User: A threonine on one helix of ribonuclease VapC, from Actinomycetes, lies where all three loops of a nanobody meet. What surrounds it?

The target sequence is: MFLLDKSAFEQRRTNEQVAARINRHLSVGELATCEIIALEILYSARSAADHTAMRATLDGLEWLPVTNAVMQRALEVQALLAQRGQHRRPVPDLVIAATAEEHGAAVLHYDEDFDLIAEATGQPTEWITAPRGT

The starting nanobody is: QVQLQESGGGLVQAGGSLRLSCAASGSISDFSFVGWYRQAPGKQRELVAHSLFNGKTGYADSVKGRFTISRDNAKNTVYLQMNSLKPEDTAVYYCNAYGFFGPSDGESYWGQGTQVTVSS

Folding the sequences together gives this model.
């Protein structure tokens, strides 16, 4: 089960292999979302009708709830990162990582912040495709 | 480019039934969302029913229990079975297909609409 971060999702527009990979995971029921990711994705809707269709489609995925326990874990992870001077990560990334950790899912992403978080937590994360500039 | 064409509209008495069809020129299985909207004169367009890539369906409260959406992927056609019709169901009905994931990602297509008129 993969929690699909918006950073990985956005790569679908410029990379056909990313689009194909997402479709494979979708077809076998291996993609999940959560409230924070859904809000971020729905932000991009171009109209009320597109927002409705996007929301209905997201409701068809597995949902990993952002619970109070998830939010408390996000705070704990930020404190672990602070011990390394690395606590200044986007707040959504901390919540997304904690959501995946608490529900036993891997984060599927295109954002180096998840590598930093995984170094502190040991949780599974995966790049959707190789990072550019490497 | 996918083209959508609605049919099956018409005049029916209250309590009657109609079956709308939306024929697609391409594969409807490529779309994560296929839906029926309606718009009555002077009203905003509203989603009536939808069918998702995974077979899940949803309905507006005003039609739940009376309308059924289905699709036939082999015929690239989406249906709306409308039972127990009321005068309030009078509208132009539009088919919409939207790709959020997969091959049709970001694509949105609309039919031209079919008139449904329910007389008392």
């Amino acid at each position: 089960m993969f929690l699909l971060d918006k950073s990985a999702f956005e790569q679908r527009r410029t990379n056909e292999q990313v689009a194909a990979r997402i479709n494979r995971h979708l077809s076998v029921g291996e993609l999940a979302t959560c409230e924070i990711i859904a809000l971020e994705i729905l932000y991009s809707a171009r109209s009320a009708a597109d927002h409705t269709a996007m929301r209905a489609t997201l409701d068809g995925l597995e949902w990993l709830p952002v619970t109070n326990a998830v939010m408390q874990r996000a705070l704990e992870v930020q404190a672990l990162l602070a011990q390394r001077g690395q606590h200044r990560r986007p707040v959504p990334d901390l919540v997304i990582a904690a959501t995946a950790e608490e529900h036993g899912a891997a984060v599927l992403h295109y954002d180096e912040d998840f590598d930093l978080i995984a170094e502190a937590t040991g949780q599974p994360t995966e790049w959707i495709t190789a990072p550019r500039g490497t | 480019q996918v083209q959508l064409q609605e049919s099956g509209g018409g005049l029916v008495q209250a309590g009657g039934s109609l079956r709308l069809s939306c024929a697609a020129s391409g594969s409807i299985s490529d779309f994560s969302f296929v839906g029926w909207y309606r718009q009555a004169p002077g009203k905003q367009r509203e989603l009536v029913a939808h069918s998702l890539f995974n077979g899940k369906t949803g309905y507006a409260d005003s039609v739940k229990g009376r309308f059924t959406i289905s699709r036939d992927n082999a015929k690239n056609t989406v249906y709306l079975q409308m039972n127990s019709l009321k005068p309030e169901d009078t509208a132009v009905y539009y088919c919409n297909a939207y790709g959020f994931f997969g091959p049709s990602d970001g694509e949105s297509y609309w039919g031209q609409g079919t008139q449904v008129t329910v007389s008392s």

Expert: That is target T57, flanked by small alanines, A53 and A56, and a hydrophobic patch including F9, I22, L26 and L58. The nanobody's CDR3 loop covers the patch with F100 and F101 and reaches target R12 and R46. Numbering runs sequentially along each chain, without an antibody scheme. All structures and binding effects here are computed, not measured.

User: What does G99N, in CDR3, do in the opening round?

Expert: Predicted affinity rises, making this the working design. Neither residue touches the target steadily, but the backbones of binder F100 and G102 gain hydrogen bonds to target R12, while F101 leaves target F9. Replacing flexible glycine may help shape the loop.

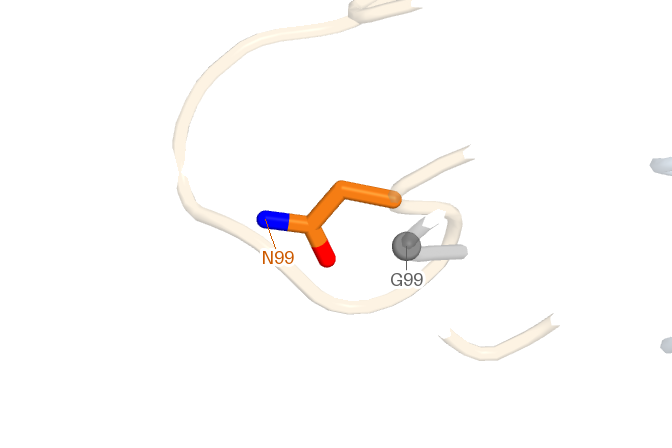
G99N, with no target residue near enough to draw; in close-ups the old side chain is gray, the new one orange and the target blue. These views use one predicted model apiece and draw its polar contacts as dashes; the discussion ignores those that don't recur across predictions.

User: And F33I, in CDR1?

Expert: It comes out far behind in the prediction. Phenylalanine covers target A53 and A56, whereas isoleucine reaches only A53, and binder S108 and W110 lose contacts too. Alanines leave a shallow surface that a flat ring probably covers better.

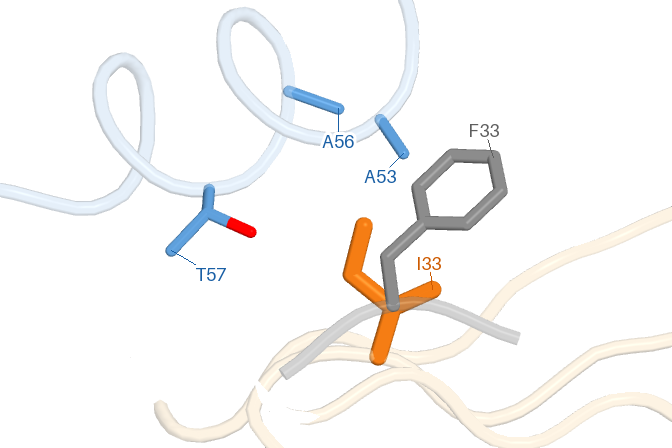
F33I beside target A53, A56 and T57.

User: What about G102L, in CDR3?

Expert: The calculation disfavors it. Glycine's backbone hydrogen-bonds to target R12, which leucine only grazes. Binder P103 gains contact with target A19, suggesting that the added bulk shifts the loop.

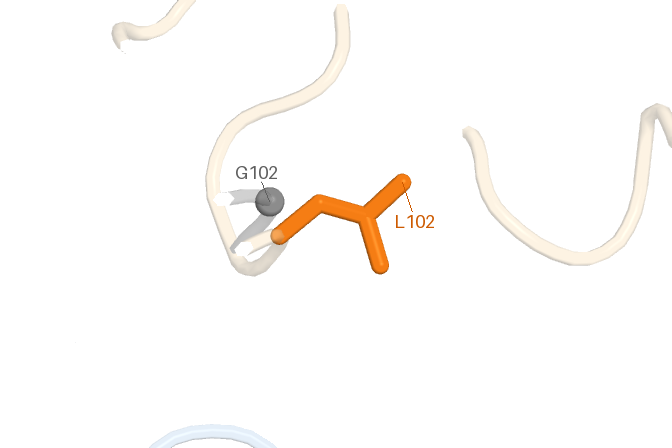
G102L, with no target residue close enough to show.

User: Next door, P103R?

Expert: Predicted affinity is essentially unchanged, so proline stays. It only brushes target R12 and R13, while arginine rests against E16 and A19. That contact at the site's edge brings no evident gain.

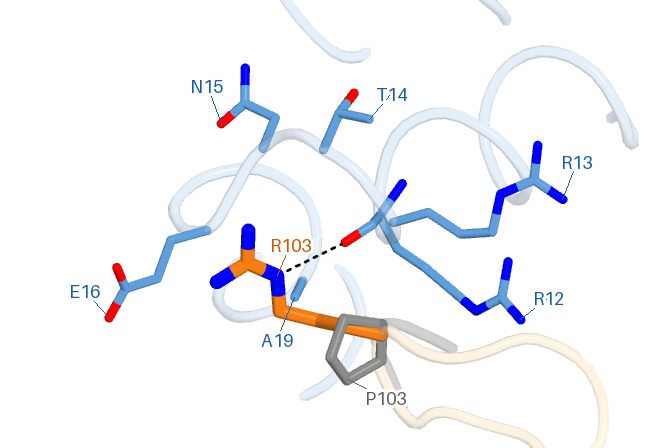
P103R with target R12 through E16 and A19.

User: And P103Y?

Expert: It comes out behind in the prediction. Tyrosine lies along target T14, N15 and E16, but binder G102 loses its hydrogen bond to R12. The new surface may not repay that loss in this loop.

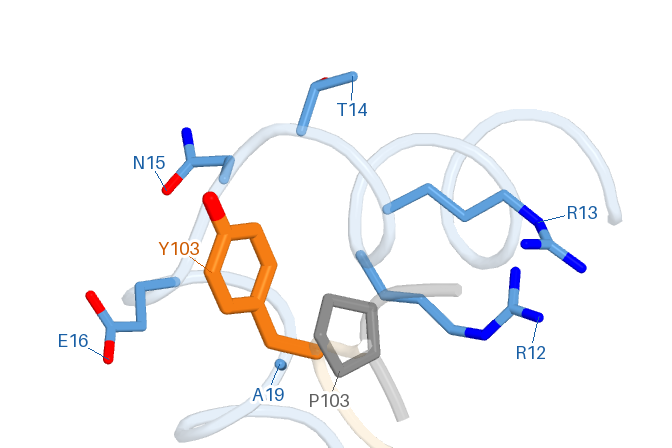
P103Y near target R12 through E16 and A19.

User: How does F101G fare?

Expert: It is favored by the calculation and joins G99N in the working design. The ring's packing on target I22, L26 and T57 gives way to a backbone hydrogen bond with N23. Binder F100 leaves I41 and picks up L4 and I22, while Y98 trades D50 for T57 and N54 loses its bond to G60. The neighboring rings may have crowded each other, and removing one lets the other settle.

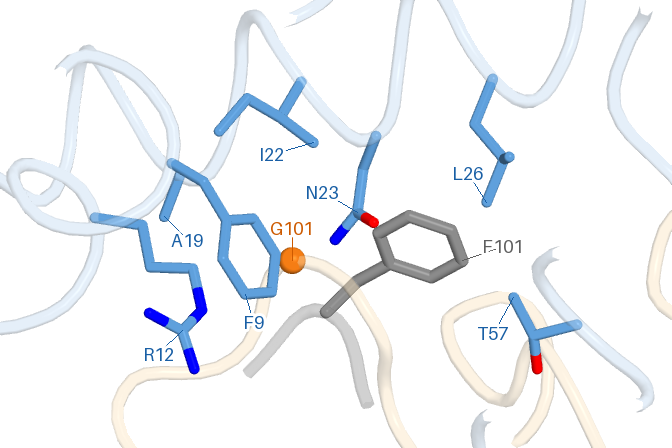
F101G among target F9, R12, A19, I22, N23, L26 and T57.

User: What happens with F33K?

Expert: Predicted affinity falls sharply. Lysine still touches target A53 and A56, but binder D105 and G106 lose hydrogen bonds to S44 and R46. Reach alone seems insufficient, as a flexible, charged chain is a poor substitute for a ring on this nonpolar surface.

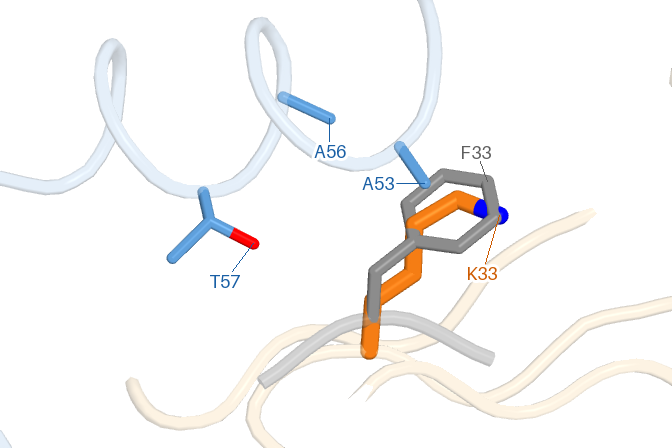
F33K against target A53, A56 and T57.

User: And E107G, further along CDR3?

Expert: It comes out level in the prediction and is not kept. Glutamate packs against target R46 and forms a salt bridge with it, while glycine merely skims D50. The bridge may be worth little because water competes for both charges.

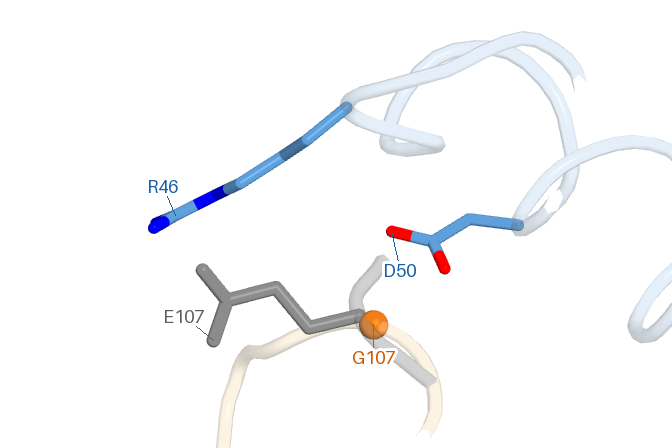
E107G with target R46 and D50.

User: What does P103Y do now that position 101 is glycine?

Expert: The calculation is indifferent this time, and proline remains. Tyrosine keeps proline's contact with target R13 and adds T14, N15 and E16. Binder G102 and S104 lose their bonds to R12, but S104 bonds to R13's backbone and D105 forms a salt bridge with R46, perhaps compensating. An edit's effect can depend on its neighbors.

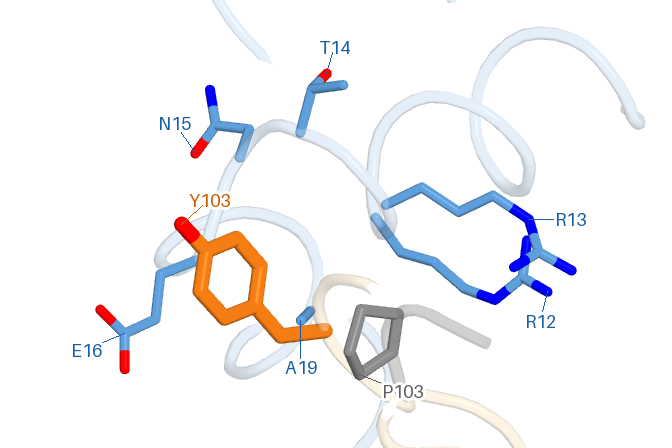
P103Y alongside target R12 through E16 and A19.

User: What about S32N, in CDR1?

Expert: It is computed to be strongly unfavorable. Serine nestles against target T57 and hydrogen-bonds to it, while asparagine does neither and touches L26 instead. The longer side chain probably cannot fit that close pairing.

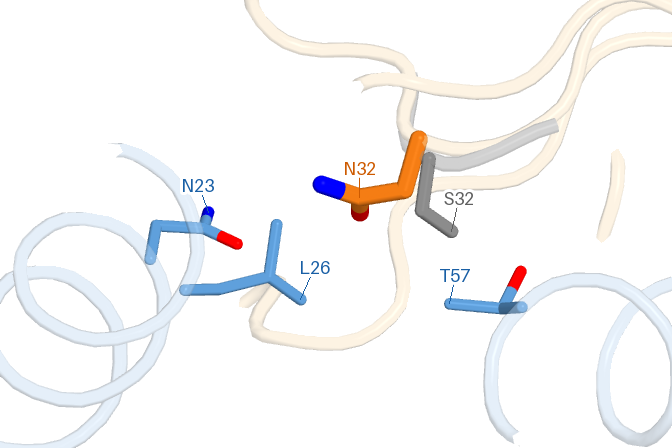
S32N with target N23, L26 and T57.

User: And nearby D30E?

Expert: Predicted affinity holds steady, and aspartate is retained. It hardly reaches target N23, and glutamate makes no lasting contact, so the position looks peripheral.

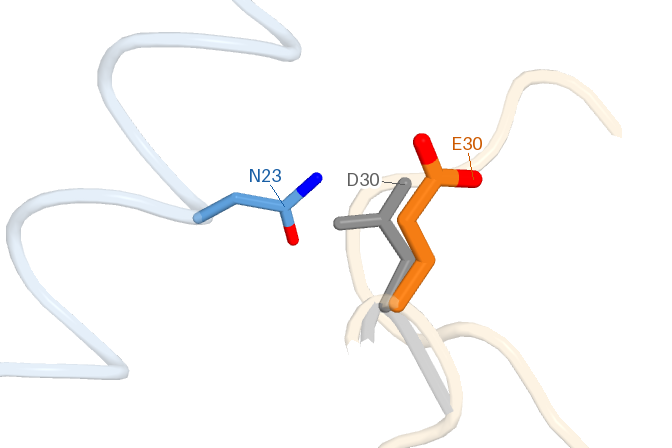
D30E near target N23.

User: How about G101D?

Expert: The prediction puts it far behind. The backbone bond to target N23 disappears, and aspartate only grazes R12. Binder F100 gives up L4 and I22 and returns to I41, as when position 101 was phenylalanine. A side chain here seems to unseat F100, and a charge beside the hydrophobic patch may add to the cost.

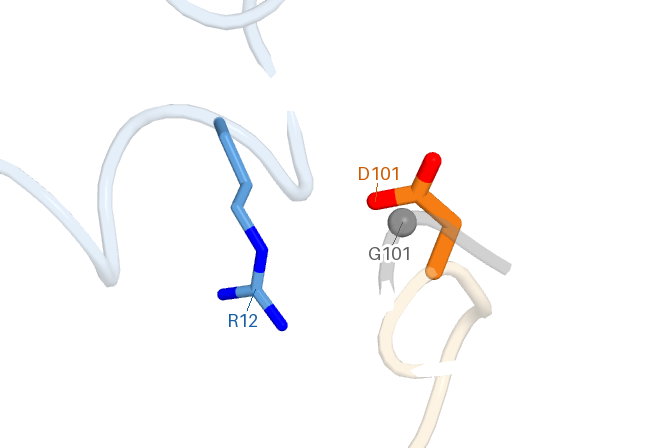
G101D near target R12, with the old binder laid onto the new pose.

User: What does F53L do in CDR2?

Expert: The calculation strongly disfavors it. Phenylalanine spans target L26, T57, G60 and L61, while leucine keeps L26 and turns toward N23 and S27. Binder S32 and Y98 also stop packing against T57, so the ring probably helps organize that area.

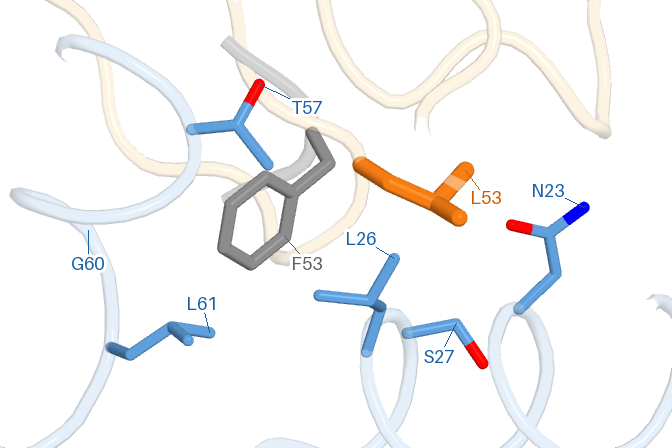
F53L among target N23, L26, S27, T57, G60 and L61.

User: And F100W?

Expert: Predicted affinity falls steeply. Tryptophan keeps phenylalanine's contacts and adds target L61, but binder G101 and D105 lose hydrogen bonds to N23 and S44, and Y98 leaves T57. The larger ring may overfill the pocket and displace the loop.

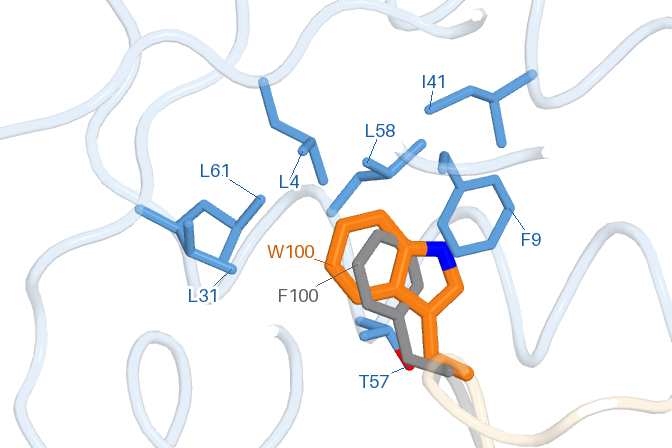
F100W with target L4, F9, L31, I41, T57, L58 and L61.

User: What about F33L?

Expert: It is computed to be highly unfavorable. Like isoleucine, leucine holds target A53 but misses A56. Binder S32 also loses T57, and F100 its bond to R12, despite new contacts from L47, H50 and N54. Hydrophobicity alone apparently cannot replace the ring.

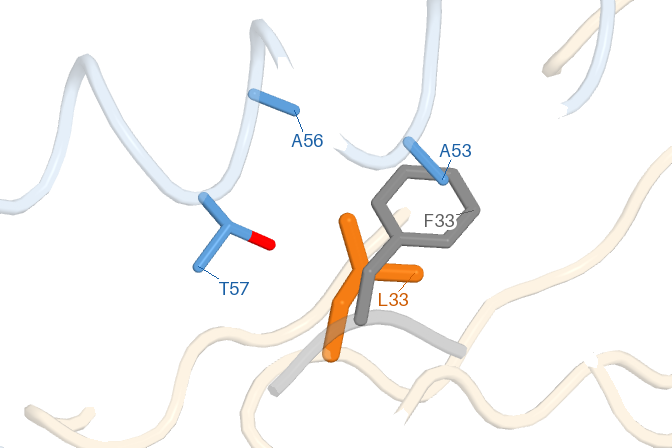
F33L next to target A53, A56 and T57.

User: Which design is best overall?

Expert: G99N+F101G, which comes out far ahead of the start in the prediction, with a confidently modelled interface. In it, binder N99 also hydrogen-bonds to target N23.

Its sequence is: QVQLQESGGGLVQAGGSLRLSCAASGSISDFSFVGWYRQAPGKQRELVAHSLFNGKTGYADSVKGRFTISRDNAKNTVYLQMNSLKPEDTAVYYCNAYNFGGPSDGESYWGQGTQVTVSS

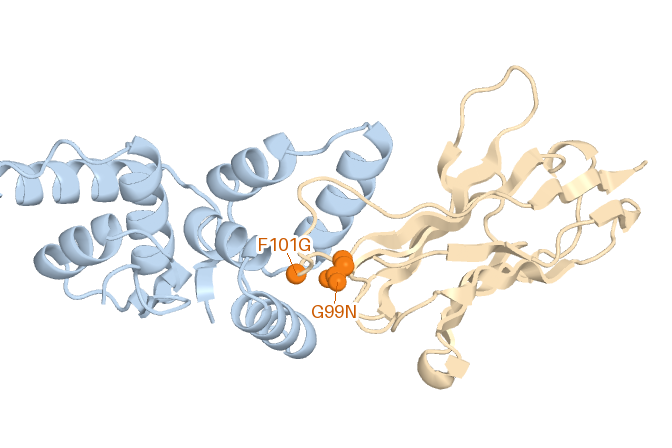
The final complex, with the target pale blue, the binder pale orange and the side chains that differ from the start as orange spheres.

User: So what does this target want from a binder?

Expert: The predictions favor well-fitted phenylalanines: binder F100 in the pocket lined by target L4, F9, I22, L26, T57 and L58, F33 across A53 and A56, and F53 over L26, T57, G60 and L61. They also favor a small serine at binder position 32 to bond with T57, asparagine at 99, and glycines at 101 and 102, whose backbones meet target N23 and R12. Binder positions 30 and 107 appear tolerant, and no edit at 103 offers a gain.

They disfavor enlarging 32 or 100, swapping the rings at 33 or 53 for nonaromatic chains, and adding bulk at 101 or 102. Extra contacts seem to be worth little when they disturb the loop's fit.